Researcher: The target is a bacterial DNA-binding protein, or possibly one domain of it, and the binder is a nanobody.

Target sequence: MTTPHVPLAYQAPDEQPDNTPFWQAAREGRLLVKVCESCGKPHWYPRVLCPFCMGNTTWKEASGRGTVYAFSVTRRAGPNPFCIAYVTLEEDVTMMTHLIDCDLDSVRIGQKVRVSFSPSEGGAPVPTFAPA

Starting nanobody: QLQLVESGGGLVQAGGSMRLSCAASGFSSDNLFGWHRQAPGKQRELVAKIRRETTTYDDSVKGRFTISRDNTKNTVYLQMNSLKVEDTAVYYCAAAAYTKYDAEIYWGQGTQVTVSS

Backbone model:
């Protein structure tokens, strides 16, 4: 039995001055994370201040590779099935995202994935993840 | 429900003292708390922060300001002594809360401190 992923209509992200570098990089297919200048810890979702030490933060390009930490497949809530997953990046941050380009019946915890940006409706492409 | 409410601001003469309070509903005593300030035309800046027994101060306030936490849970204070006109700003209480999946800094609405010469 298979459940192929069908692309969704992703909502345009809310672009604001404090997140502009993220969405510009997304348009170039690059995933950024924030890293604290004081304590060195990365975090997700990108914040102006470090949520661990309140220090200033700077952008760092992530490899785009990660591992499925947790996921949920929704089969009957809309026109097409979809999978929401928490993906832990190589940079040791975990982000909530959609899995794409995969058989939704074959998704598993520990699966290797790589960022593949998906178009949004009227805005910057959004980070989604496909099997690596 | 997570909420931060500042109080204690107002008008004070230079050289005077003032204590700000932050009621921190829904946070634990283990969260990182901070006081930030924003003067007119300037960016918000960290003044002091506290987690457990560790405190950190901006150089401009060291020796004059003391951040503390009441043994009763959920209240953070900023004791401000030897106040200067340049300390005039809106003061904001902040708290960091994080999990493996999410990290956020929560802010109060601010309390005005005006130091007159």
């Amino acid at each position: 039995m298979t459940t192929p992923h069908v692309p969704l209509a992703y909502q345009a992200p809310d672009e604001q001055p404090d997140n502009t570098p993220f969405w510009q990089a997304a348009r170039e297919g690059r995933l950024l994370v924030k890293v604290c200048e004081s304590c060195g810890k990365p975090h997700w979702y990108p914040r102006v201040l470090c949520p661990f030490c309140m220090g200033n933060t700077t952008w760092k390009e992530a490899s785009g590779r990660g591992t499925v930490y947790a996921f949920s497949v929704t089969r009957r809530a809309g026109p097409n099935p979809f999978c929401i997953a928490y993906v832990t990046l190589e940079e040791d941050v975990t982000m909530m995202t959609h899995l794409i380009d995969c058989d939704l019946d074959s998704v598993r915890i520990g699966q290797k994935v790589r960022v593949s940006f998906s178009p949004s409706e009227g805005g910057a492409p959004v980070p989604t993840f496909a099997p690596a | 429900q997570l909420q931060l409410v500042e109080s204690g601001g107002g008008l004070v003469q230079a050289g005077g003292s003032m204590r700000l309070s932050c009621a921190a509903s829904g946070f634990s005593s283990d969260n990182l708390f901070g006081w930030h300030r924003q003067a007119p035309g300037k960016q918000r800046e960290l003044v002091a922060k506290i987690r457990r027994e560790t405190t950190t101060y901006d150089d401009s306030v060291k020796g004059r300001f003391t951040i503390s936490r009441d043994n009763t849970k959920n209240t953070v204070y900023l004791q401000m002594n030897s106040l200067k006109v340049e300390d005039t700003a809106v003061y904001y209480c902040a708290a960091a809360a994080y999990t493996k999946y999410d990290a956020e800094i929560y802010w109060g609405q601010g309390t005005q401190v005006t130091v007159s010469s």

Where does the nanobody sit?

Modeller: Mainly on target loop residues between H43 and G55, with a further patch on the strands around Y69, Y86 and T94. The nanobody's CDR3 supplies most of the contact. All structures and binding effects here come from computation rather than measurement. Numbering is sequential along each chain and follows no antibody scheme.

Researcher: Does Y98→W in the binder's CDR3 improve recognition of the target?

Modeller: No, predicted recognition is about the same. Tyrosine and tryptophan both rest against target F52, so the larger ring seems to add little. The starting design remains the running best.

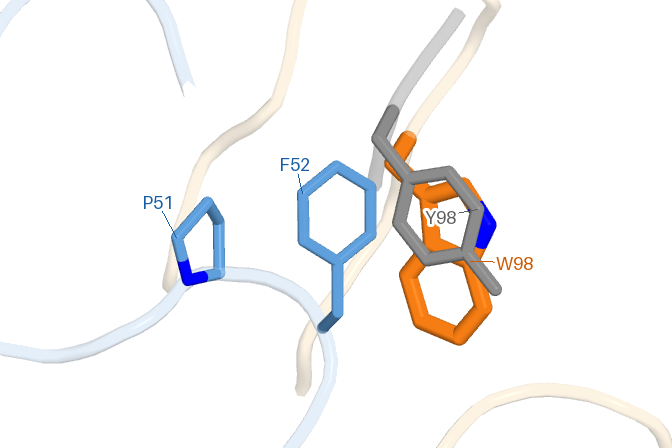
Y98→W beside target P51 and F52, with the old side chain gray, the new one orange and target residues blue. Only one of the repeated predictions is pictured each time, with dashes for its possible hydrogen bonds; only those that persist from model to model count as bonds in the text.

Researcher: Does the E104→R variant, also in CDR3, enhance binding?

Modeller: No, it greatly reduces predicted binding. The glutamate lies against target R47, whereas the variant has no reliable pose. Placing one arginine beside another probably causes charge repulsion, so E104 stays.

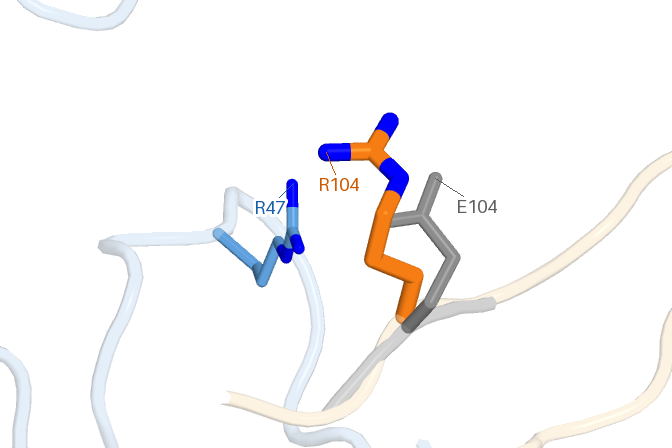
E104→R overlaid on the earlier design's pose, with target R47.

Researcher: How does A103→L in CDR3 look for binding?

Modeller: Poor; modelled binding deteriorates. The alanine touches target P51 while its backbone hydrogen-bonds to target R47. With leucine, the binder cannot be placed with confidence. A backbone held so close may leave little room for a larger side chain.

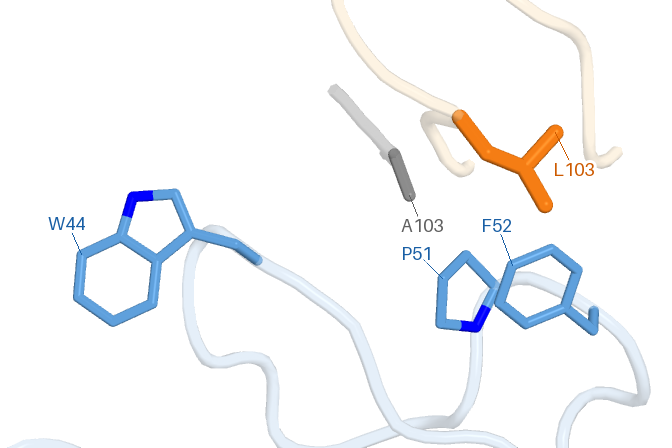
A103→L with target W44, P51 and F52.

Researcher: I need a binder at least as good as the running best. Does G34→K in CDR1 clear that bar?

Modeller: No, it is predicted to fall far short. The glycine only grazes target M54, and lysine leaves the pose unresolved. A long, charged side chain is probably hard to accommodate beside this nonpolar part of the loop.

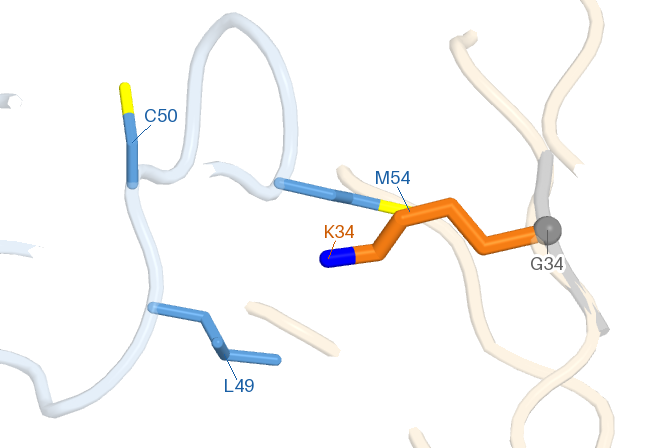
G34→K overlaid on the earlier design's pose, with target L49, C50 and M54.

Researcher: Is the L32→M variant going to bind the target worse?

Modeller: Yes, it is expected to. This CDR1 leucine nestles against target C53 and M54, but methionine gives no dependable pose. Both are hydrophobic and similar in size, and the contacts don't explain the loss.

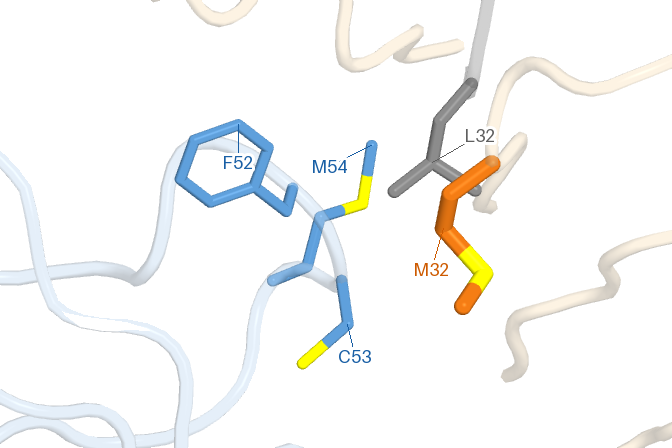
L32→M with target F52, C53 and M54.

Researcher: Give me a call on A95→F in CDR3: keep, cut, or indifferent?

Modeller: Cut; computed binding worsens. The alanine just brushes target M54, and with phenylalanine the placement becomes uncertain. A light contact need not mean there is space for a ring.

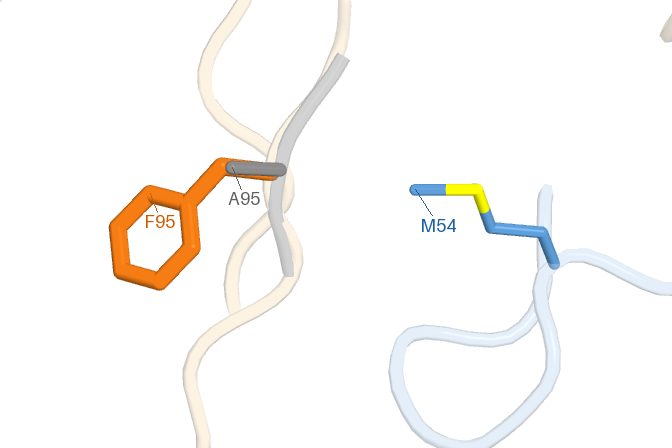
A95→F with target M54.

Researcher: Does the neighbouring mutation, A94→F, confer better recognition?

Modeller: No, predicted recognition worsens sharply. This alanine also skims target M54, and again no clear pose emerges. The ring may crowd the interface or disturb the base of CDR3. The running best is still the starting design.

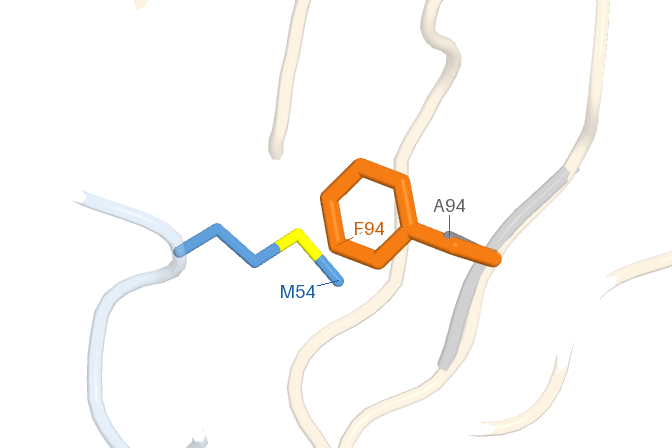
A94→F overlaid on the earlier design's pose, with target M54.

Researcher: Does the A96→G variant in CDR3 enhance binding?

Modeller: Yes, it enhances predicted binding and becomes the running best. Alanine presses on target P51, while glycine only brushes P51 and M54. Meanwhile, binder A103 gains a hydrogen bond between its backbone and that of target W44. Removing the methyl group may let CDR3 settle into a better fit, with the benefit appearing elsewhere in the loop.

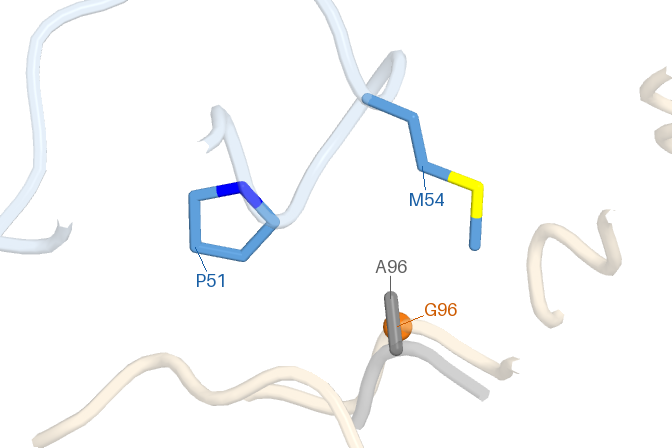
A96→G with target P51 and M54.

Researcher: How do L32→Q in CDR1, with Y98→W and Y101→F in CDR3, look for binding?

Modeller: Promising: modelled binding improves, and all three join G96 in the running best. Glutamine keeps leucine's contacts with target C53 and M54. Tryptophan reaches target P51 as well as F52. Phenylalanine sits against target Y69, Y86 and T94 as tyrosine does, suggesting the hydroxyl is dispensable. Binder K49 also gains contact with target M54. No single mutation can take the credit, and Y98→W alone makes little difference in the starting design.

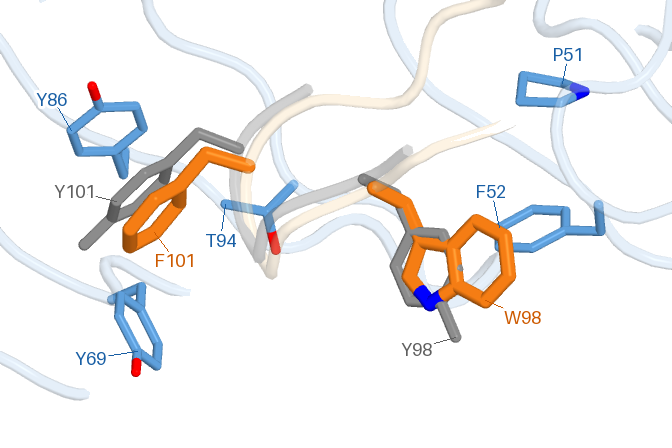
Y101→F and Y98→W with target P51, F52, Y69, Y86 and T94.

Researcher: Does a variant with F33→M in CDR1, plus W98→Y and K100→V in CDR3, at least match the running best?

Modeller: No, the prediction puts it far below. In the running best, F33 lightly touches target M54, W98 covers target P51 and F52, and K100 lies against target Y69. The variant has no trustworthy pose. Since tyrosine is tolerated at 98 in earlier designs, suspicion falls on the other two mutations, but their effects can't be separated. None is kept.

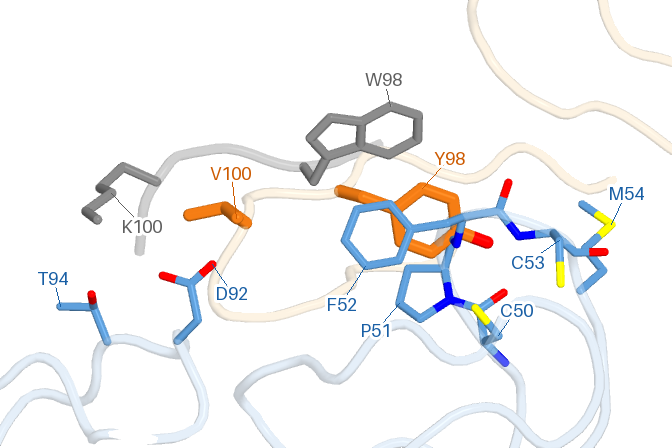
W98→Y and K100→V overlaid on the earlier design's pose, with target residues including P51, F52, D92 and T94.

Researcher: Is the Q32→W variant going to bind worse?

Modeller: Yes, much worse by prediction. Glutamine fits against target C53 and M54, while tryptophan leaves the binder without a settled position. Its rigid double ring may be too bulky here, although size wouldn't explain the earlier loss with methionine.

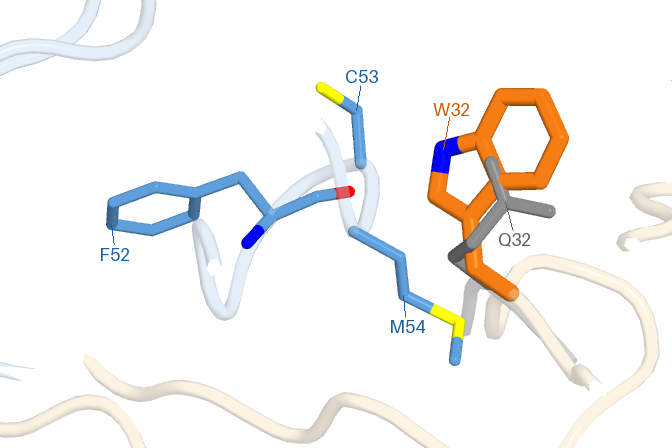
Q32→W with target F52, C53 and M54.

Researcher: What's your call on D102→N in CDR3: keep, cut, or indifferent?

Modeller: Keep; computed binding improves, making this the running best. Aspartate forms a salt bridge with target R47 and a hydrogen bond to the backbone of target Y45. Asparagine replaces these with a hydrogen bond to R47, so the contacts alone don't explain the gain. One possibility is that a neutral amide costs less to pull out of water than a carboxylate.

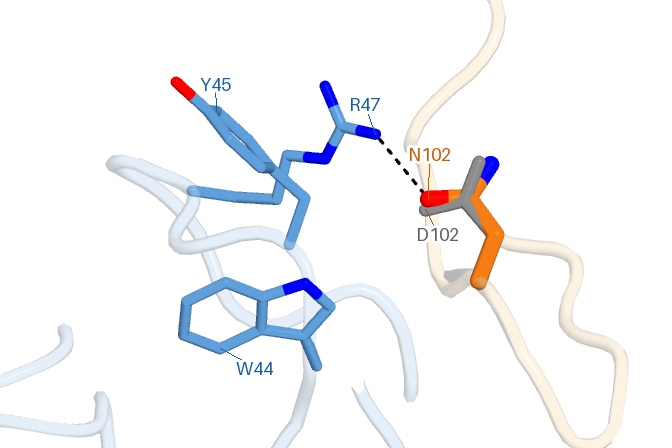
D102→N with target W44, Y45 and R47.

Researcher: Does N31→Y in CDR1 improve recognition?

Modeller: No, recognition is predicted to be far worse. The asparagine has no steady contact with the target, yet the tyrosine variant cannot be placed reliably. The contacts offer no explanation, though a change in CDR1's shape is possible.

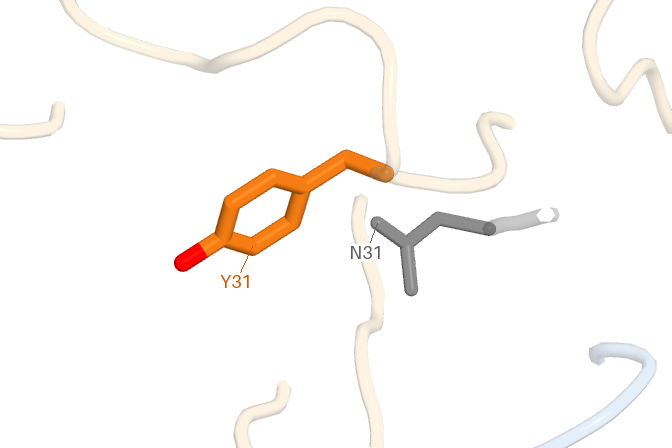
N31→Y, with no target residue near enough to be drawn.

Researcher: Does the A103→I variant enhance binding?

Modeller: No, it severely reduces modelled binding. The alanine touches target P51, with its backbone hydrogen-bonded to target W44 and R47. Isoleucine yields no convincing pose. Together with the leucine result, this suggests a tight space that suits a small side chain.

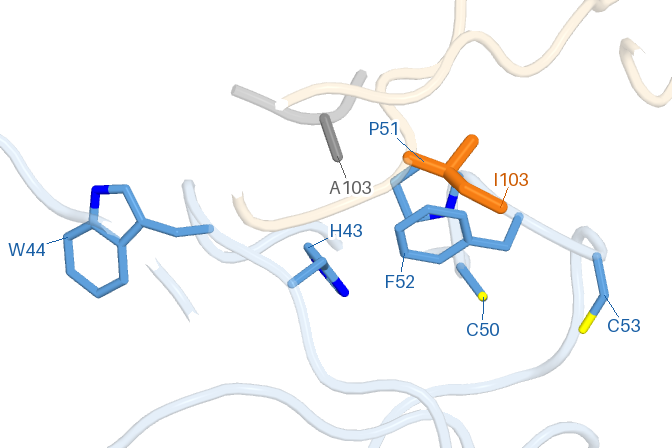
A103→I overlaid on the earlier design's pose, with target residues including H43, W44, P51 and F52.

Researcher: How does N102→E look for binding?

Modeller: Poor; predicted binding weakens, so N102 stays. The hydrogen bond to target R47 is lost, and glutamate merely grazes target W44. Binder E104 gains a salt bridge with R47, which apparently doesn't compensate. The longer, charged side chain probably fits less well than the short amide.

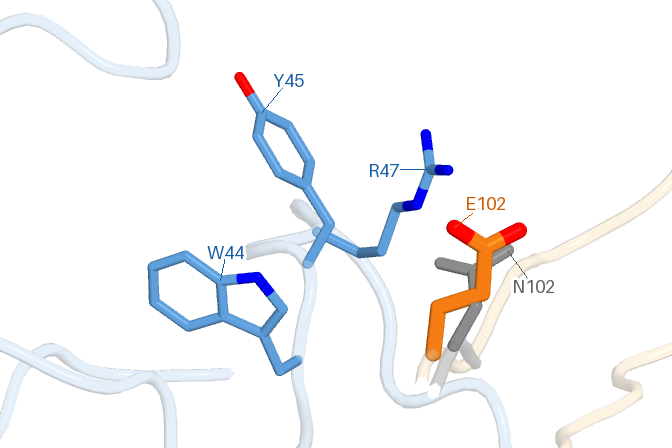
N102→E with target W44, Y45 and R47.

Researcher: Which design is best overall?

Modeller: The one carrying L32→Q, A96→G, Y98→W, Y101→F and D102→N. It is predicted to bind far better than the starting design, with moderate confidence in the modelled interface.

Final nanobody: QLQLVESGGGLVQAGGSMRLSCAASGFSSDNQFGWHRQAPGKQRELVAKIRRETTTYDDSVKGRFTISRDNTKNTVYLQMNSLKVEDTAVYYCAAGAWTKFNAEIYWGQGTQVTVSS

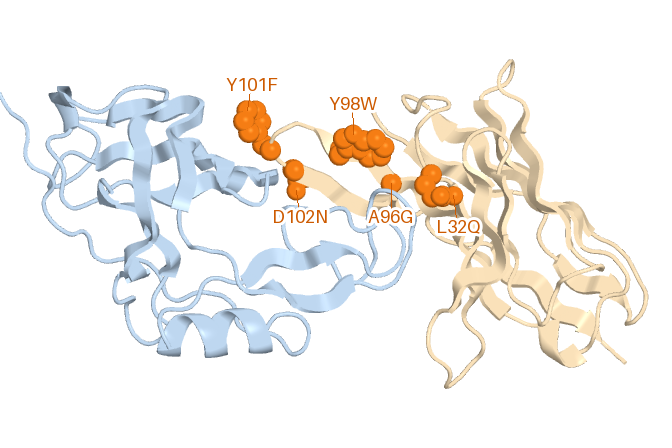
The whole final complex, with the target pale blue, the binder pale orange and side chains that differ from the start as orange spheres.

Researcher: What does this target want from a binder?

Modeller: The predictions favor nonpolar cover for its loop, with an aromatic ring at binder position 98 on target F52, binder I105 on target L49 and P51, and framework W107 on L49. Binder Q32 lies along target F52, C53 and M54, while K49 in CDR2 hydrogen-bonds to the C53 backbone. On the strands, an aromatic ring at binder 101 meets target Y69, Y86 and T94, with K100 alongside. Binder K49, I105 and W107 are never varied, so their roles rest on modelled contacts alone.

Around target W44, R47 and P51, the predictions favor a close-fitting CDR3, with glycine at 96, a short neutral amide at 102, alanine at 103 making backbone hydrogen bonds, and glutamate at 104. They argue against arginine at binder 104, acidic residues at 102, methionine or tryptophan at 32, and bulky replacements at 31, 34, 94, 95 and 103.